Engineer: The target is an EthD domain-containing protein from leotiomyceta: MSITLTFLYPNDADATHDLEYYKNFHMPLMQKHWAKYGLKRWTVSELLPNTDGSPVPYVFYGVIELESAEQLQAAFADAAGDEMANDVKNYTSVKPAVLVGKIVRDVQL

The starting binder is a nanobody: QLQLVESGGGLVQAGGSMRLSCAASRNIIADDIGWHRQAPGKQRELVAMIIVEATDYADSVKGRFTISRDNTKNTVYLQMNSLKVEDTAVYYCAAKILIDRPTYWGQGTQVTVSS

Folding the sequences together gives this model.
């Protein structure tokens, strides 16, 4: 059963974020280390303004899709995670919210 | 911050059973959480870990120990059956959080298996 990891970067008044570094350096670094753990795809999305004028709660988010929970567990155990964790300070001043999901329906068009 | 508090340790005769508990300060279904142990004079070693539906066990405990989680109580359990003297150790609850590389550790609970 495929697993998604979603990383949401808060739109806090004092937070700093570097979307260009995140999409061009950090996420490729993740791919380099996690390709062997059933990495199926990843995306980075920038949030567009709400149509009702309310503030967006996050500025951007990344989504990572893995084939299984077992591969997620193996990825957590991999020491390469130190390099990825140390890279976070290069693109954000705050920790993201992290959501772990199970894909319960998957339709290929 | 994640806080982990172990309970359930103590003295048990060889062949007996014991259940350890680890209460977390928040929901931990998305964390790789479980147990390590350290016997006198030995290095700390993995015992069992759980994330979502995936479990990982040390070879020395497979078939005897079972890790489980109660998400309504934010608690992870280690059911230890068929205990052996060599299982005597301090058992530590431990968690790895994806974006925070230092492992979070509980204070440990002593398990002593007497012959």
């Amino acid at each position: 059963m495929s697993i998604t990891l979603t990383f949401l970067y808060p739109n806090d008044a004092d937070a700093t974020h570097d979307l260009e570094y995140y999409k061009n350096f950090h996420m490729p670094l993740m791919q380099k280390h996690w390709a062997k753990y059933g990495l199926k795809r990843w995306t980075v999305s920038e949030l567009l303004p709400n149509t009702d004028g309310s503030p967006v709660p996050y500025v951007f988010y990344g989504v990572i899709e893995l084939e299984s929970a077992e591969q997620l567990q193996a990825a957590f155990a991999d020491a390469a995670g130190d390099e990825m964790a140390n890279d976070v300070k290069n693109y954000t001043s705050v920790k993201p919210a992290v959501l772990v999901g199970k894909i319960v329906r998957d339709v290929q068009l | 911050q994640l806080q982990l508090v172990e309970s359930g340790g103590g003295l048990v005769q060889a062949g007996g059973s014991m259940r350890l508990s680890c209460a977390a300060s928040r929901n931990i279904i998305a964390d790789d959480i479980g147990w390590h142990r350290q016997a006198p004079g030995k290095q700390r070693e993995l015992v069992a870990m759980i994330i979502v539906e995936a479990t990982d066990y040390a070879d020395s405990v497979k078939g005897r120990f079972t890790i489980s989680r109660d998400n309504t109580k934010n608690t992870v359990y280690l059911q230890m059956n068929s205990l052996k003297v060599e299982d005597t150790a301090v058992y530590y609850c431990a968690a790895k959080i994806l974006i925070d590389r230092p492992t979070y550790w509980g204070q440990g609970t002593q398990v002593t298996v007497s012959s």

Where do they meet?

Analyst: None of these binders has been made or tested; structures and binding effects alike are predictions. Numbering is sequential along each chain, without an antibody scheme. The target's helices present A69, E70, L72, Q73 and F76, beside hydrophobic strand residues L5, F7, V98 and V100. Its D82, K95 and K102 offer further charges. The binder's CDR1 and CDR2 meet target Q73 and F76, while CDR3 reaches target F7, D82 and K95.

Engineer: Call the best design so far the template. Does D32→E in CDR1 give the target a stronger partner than the starting template?

Analyst: Yes, a stronger predicted partner, and the new template. Aspartate touches target Q73 and F76 and hydrogen-bonds to Q73; the longer glutamate keeps only F76. Other contacts shift, with binder I29 taking over from A30 against target V100, and binder V52 from E53 against target A69. These exchanges do not clearly explain the gain.

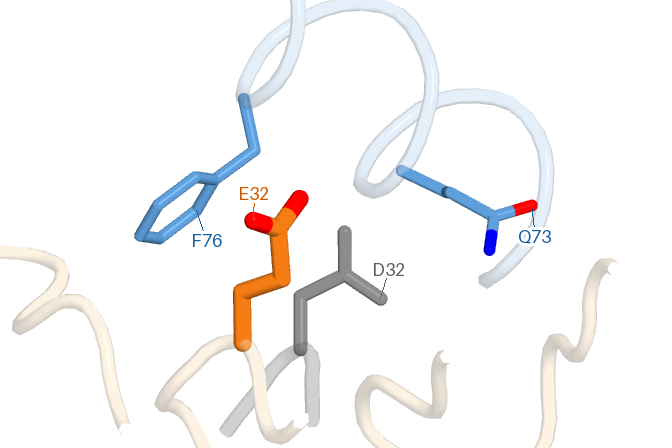
D32→E beside target Q73 and F76, with the old side chain gray, the new one orange and target residues blue. Dashes in these pictures mark polar contacts in a single prediction; the text counts only contacts that most of the models share.

Engineer: Does R101→F in CDR3 give better affinity than the template has?

Analyst: No, far poorer predicted affinity. Arginine forms a salt bridge with target D82, hydrogen-bonds to the backbone of target F76 and D78, and lies against G81 and A85. Phenylalanine supplies neither charge nor side-chain hydrogen-bond donors, which probably explains why the variant has no reliable placement.

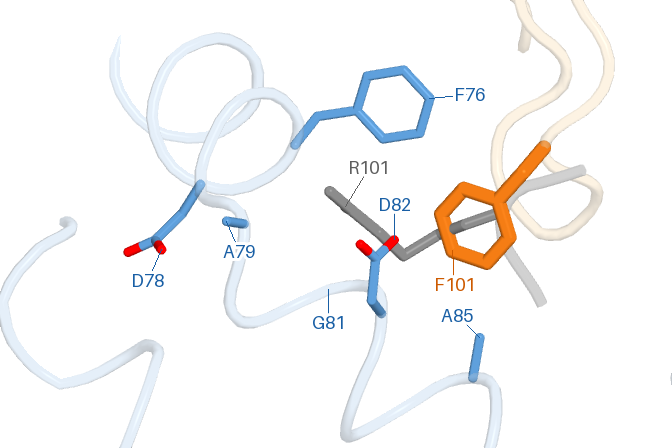
R101→F among target F76, D78, G81, D82 and A85.

Engineer: Is the variant with A30→L and E32→L a poorer binder than the template?

Analyst: Yes, it is predicted to be far poorer, with no dependable binding arrangement. Binder A30 only grazes target F76, V98 and V100, while E32 rests on F76. Crowding at position 30 or lost polarity at 32 could be responsible, but the pair cannot separate them.

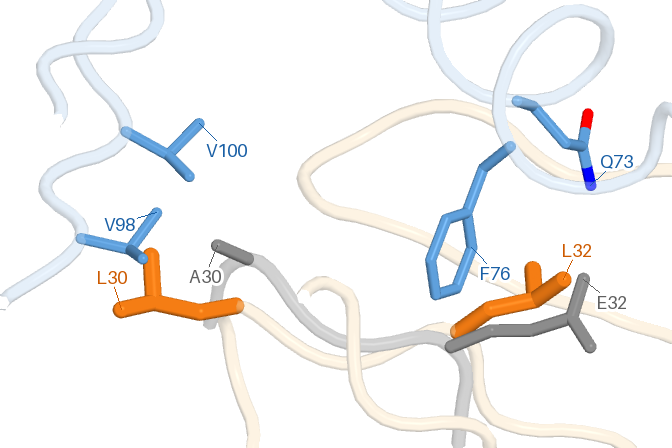
A30→L and E32→L near target Q73, F76, V98 and V100.

Engineer: Can you check whether E53→L in CDR2 makes a stronger partner?

Analyst: It makes a much weaker one in the predictions, and its position on the target becomes uncertain. The template's glutamate lies against target K102 and forms a salt bridge with it. Leucine cannot pair with that positive charge, a likely reason for the loss.

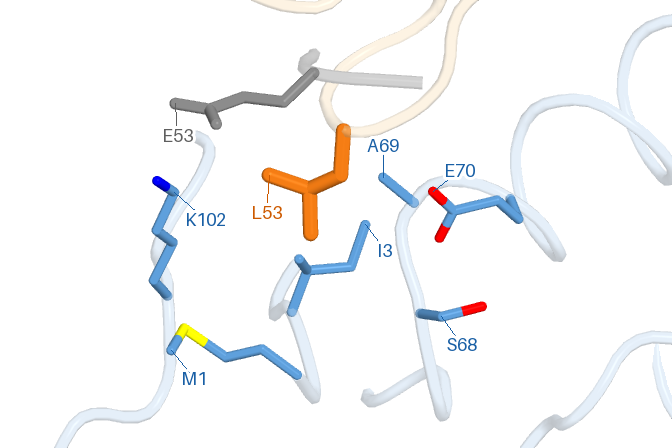
E53→L laid onto the template's pose, near target A69, E70 and K102.

Engineer: Does E53→D improve affinity?

Analyst: No, computed affinity is about equal, so E53 stays. The shorter aspartate gives up packing against target K102 but preserves the salt bridge. Taken with the leucine result, this suggests that negative charge matters more here than side-chain length.

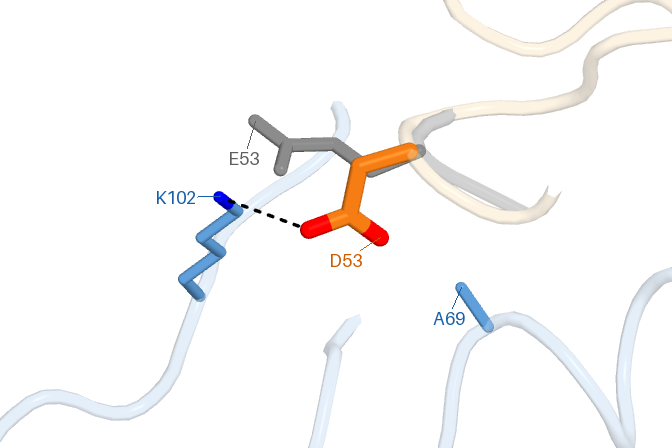
E53→D beside target A69 and K102.

Engineer: Is the variant combining E32→L and A54→T a poorer binder?

Analyst: Yes, far poorer as modelled, with no convincing fit. In the template, E32 touches target F76, and A54 sits against target A69, E70 and Q73, where branched threonine might be awkward. Both variants containing E32→L fare badly, making that replacement suspect, though neither isolates it.

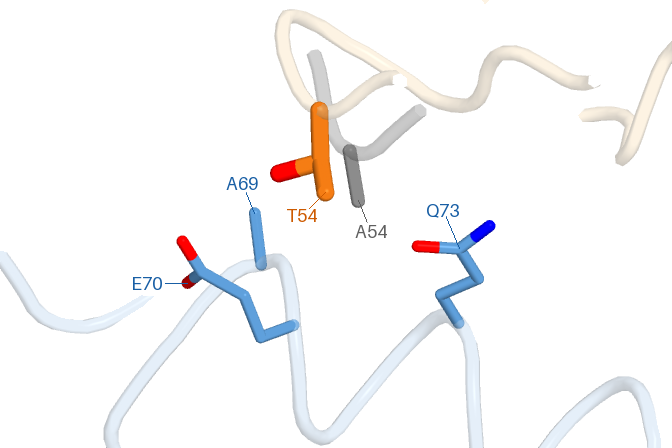
A54→T against target A69, E70 and Q73.

Engineer: Does I51→M in CDR2 give the target a stronger partner?

Analyst: Yes, a stronger predicted partner, so M51 joins E32 in the template. Both side chains touch target L72, Q73 and F76, but flexible, unbranched methionine may fit that helical surface better. Binder E32 gains a hydrogen bond to target Q73, binder E53 reaches target A69, and binder R101 settles against target F76. Binder A54 and L98 lose touch with target Q73 and W34, respectively.

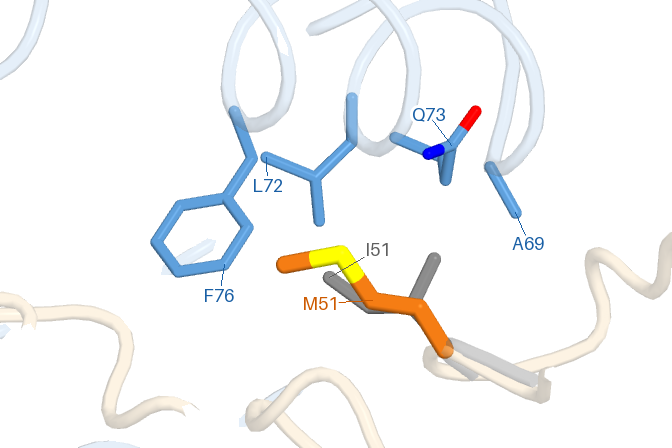
I51→M beside target L72, Q73 and F76.

Engineer: Does A30→M give better affinity than this template has?

Analyst: No, predicted affinity is far poorer, and the binder cannot be placed with confidence. Alanine only brushes target V98 and V100, but light contact need not mean spare room. This replacement stands alone and suggests that position 30 tolerates little bulk, consistent with the earlier pair containing leucine there.

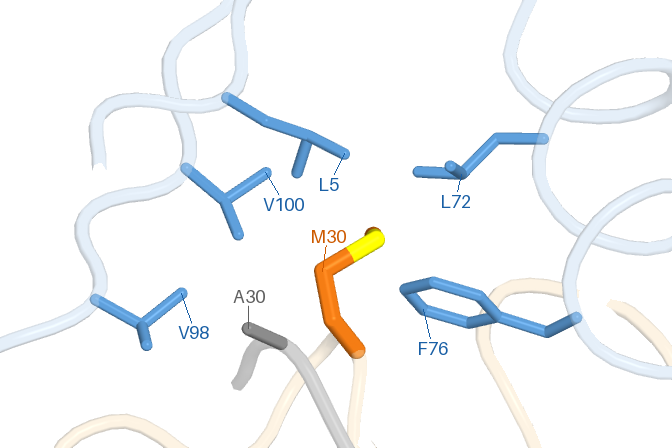
A30→M near target L5, L72, F76, V98 and V100.

Engineer: Is the I99→V variant in CDR3 a poorer binder?

Analyst: No, it is predicted to be equivalent, and the template keeps I99. Isoleucine touches target F7, V88, K95 and P96; the smaller valine retains F7 and P96. Those shared hydrophobic contacts may be the ones that matter.

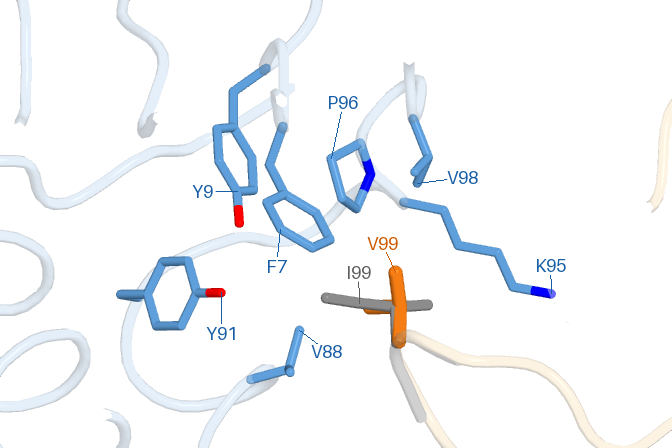
I99→V among target F7, V88, K95 and P96.

Engineer: Would A54→I make a stronger partner?

Analyst: No, a weaker one is expected. Alanine touches target A69 and E70. Isoleucine also reaches target Q73, but binder E32 loses its hydrogen bond to that residue. The extra bulk may disturb how the binder sits against the helix.

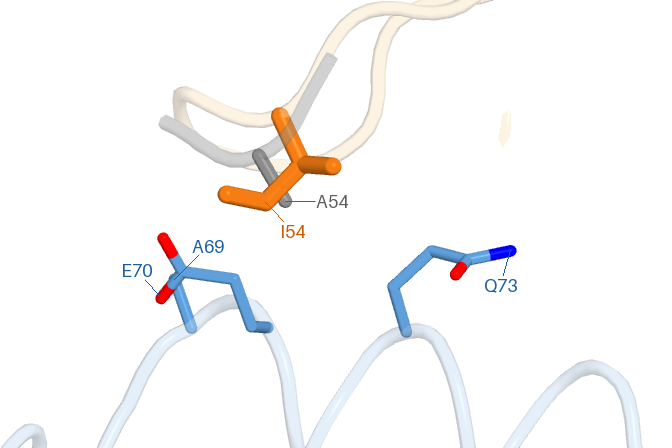
A54→I against target A69, E70 and Q73.

Engineer: Do M51→L and L98→F together give better affinity?

Analyst: No, poorer computed affinity. Leucine 51 keeps methionine's contacts with target L72, Q73 and F76. Phenylalanine 98 keeps target F7 and F76 and adds L5, W34 and L72. Meanwhile, target Q73 loses its hydrogen bond with binder E32 and packing with M49, gaining a backbone hydrogen bond with binder A54. Broader contact does not ensure a better fit, and either replacement could be responsible.

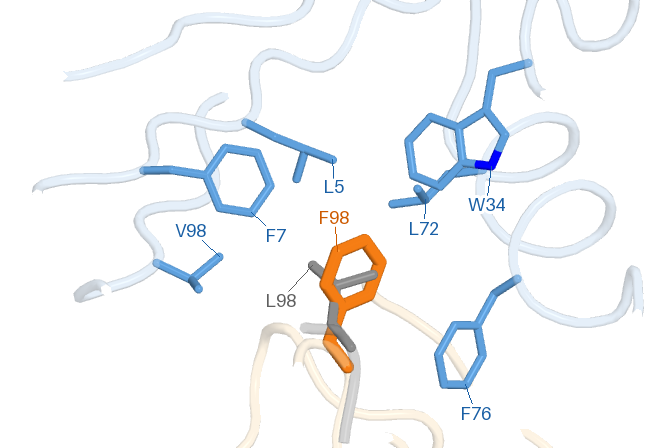
L98→F among target L5, F7, W34, L72 and F76.

Engineer: Is the E32→R variant a poorer binder?

Analyst: Yes, poorer by prediction. Arginine, like glutamate, hydrogen-bonds to target Q73 and touches F76. However, binder M49, V52 and L98 lose packing against target Q73, V100 and F7, respectively, despite gains at binder A54 and I99. The longer, oppositely charged side chain may shift the surrounding loops.

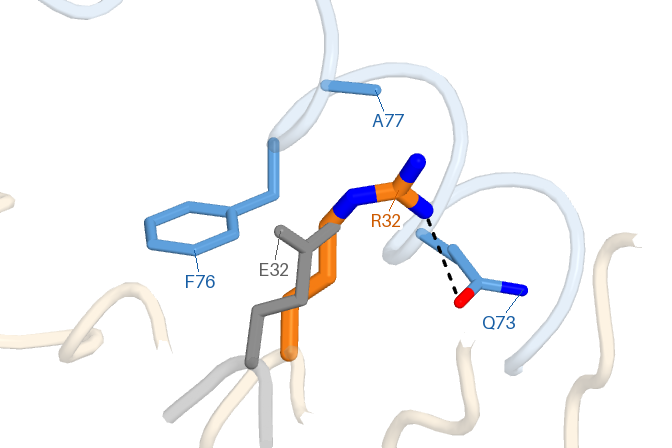
E32→R beside target Q73, F76 and A77.

Engineer: Can you check whether M51→S gives the target a stronger partner?

Analyst: The prediction is a far weaker partner, without a trustworthy docking position. Methionine covers target L72, Q73 and F76. Small, polar serine probably leaves that largely hydrophobic patch unfilled, whereas isoleucine and leucine both reach it.

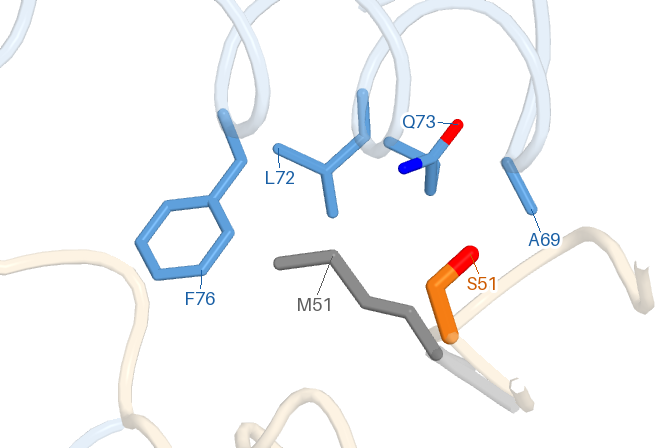
M51→S laid onto the template's pose, near target L72, Q73 and F76.

Engineer: Do I97→L and L98→I in CDR3 give better affinity?

Analyst: Yes, better predicted affinity, and both enter the template. Binder residue 97 only skims target F76 either way. At 98, isoleucine keeps target F76 and trades F7 for L5 and V98. Binder A30 and I99 also gain contact with target V98, although binder E32 loses its hydrogen bond to target Q73. Moving the side-chain branches may seat the loop better against the strands, but this pair credits neither replacement alone.

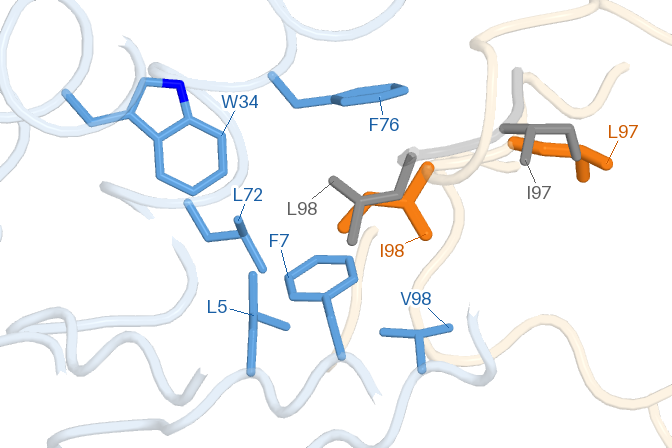
I97→L and L98→I with target L5, F7, F76 and V98.

Engineer: Is the variant restoring two earlier residues, M51→I and I98→L, a poorer binder?

Analyst: Yes, far poorer as modelled. Position 51 still touches target L72, Q73 and F76, while leucine 98 returns to target F7 and leaves L5 and V98. Binder A30 loses target V98, and binder R101 no longer rests on target F76. Looser packing is a plausible cause, though each replacement's share is unclear.

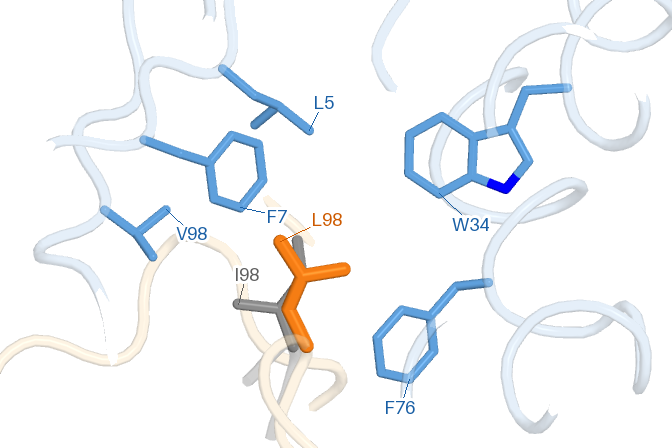
I98→L among target L5, F7, W34, F76 and V98.

Engineer: Does L97→I alone make a stronger partner than the template?

Analyst: No, a far weaker predicted partner. Neither side chain makes much contact with target F76, so direct contacts do not explain it. Binder A30 loses target V98, and binder I99 loses target K95, suggesting that leucine helps indirectly, perhaps by shaping CDR3.

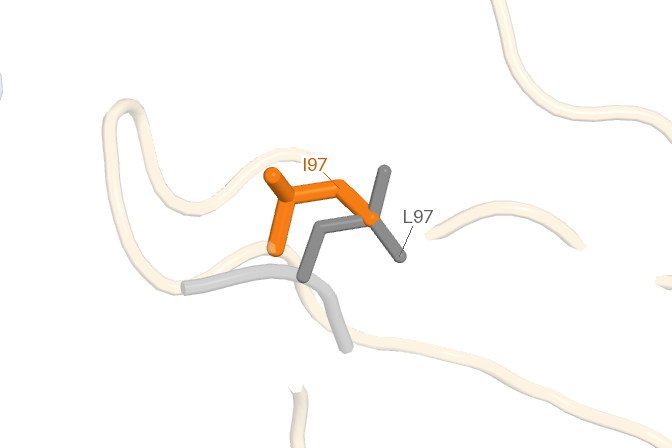
L97→I, with no target residue close enough to be drawn.

Engineer: Does I98→L alone give better affinity?

Analyst: No, poorer predicted affinity. Leucine retains target L5 and F76 but exchanges V98 for F7. Isoleucine, which branches closer to the backbone, seems to suit this patch better, at least alongside binder L97.

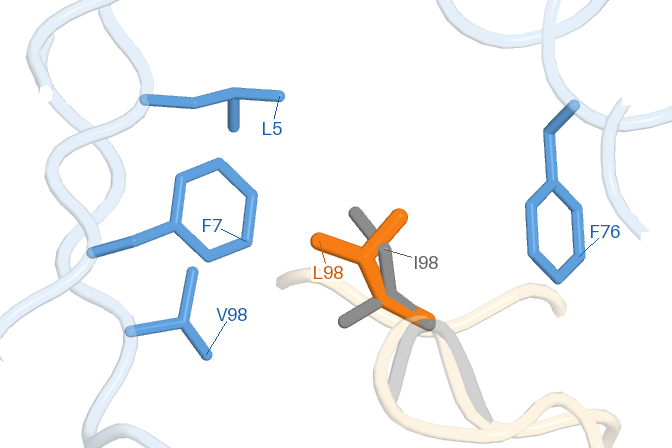
I98→L beside target L5, F7, F76 and V98.

Engineer: Which design ranks best overall?

Analyst: The template carrying D32→E, I51→M, I97→L and L98→I. It has a confidently modelled interface and is predicted to bind far better than the start.

Its sequence is: QLQLVESGGGLVQAGGSMRLSCAASRNIIADEIGWHRQAPGKQRELVAMIMVEATDYADSVKGRFTISRDNTKNTVYLQMNSLKVEDTAVYYCAAKLIIDRPTYWGQGTQVTVSS

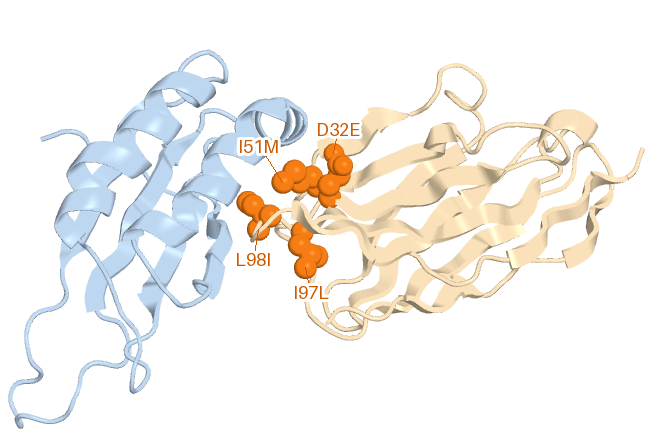
The whole final complex, with the target pale blue, the binder pale orange and side chains that differ from the start as orange spheres.

Engineer: What does this target want from a binder?

Analyst: The predictions favor closely fitted hydrophobic side chains around target F76. Methionine at binder position 51 covers target L72, Q73 and F76, while isoleucine at 98 links target F76 with L5 and V98. Isoleucine or valine at 99 serves target F7 and P96. Leucine is favored at 97 despite scarcely meeting the target, and glutamate at 32 outranks aspartate and arginine.

They also favor complementary charges: arginine at binder 101 for target D82 and the nearby backbone, and either acidic residue at 53 for target K102. Binder D100 pairs with target K95, though no variant probes its importance.

They disfavor bulk at binder 30 and 54, a small polar residue at 51, and hydrophobic replacements for the charges at 53 and 101. Even leucine and isoleucine are not predicted to be interchangeable at 97 and 98.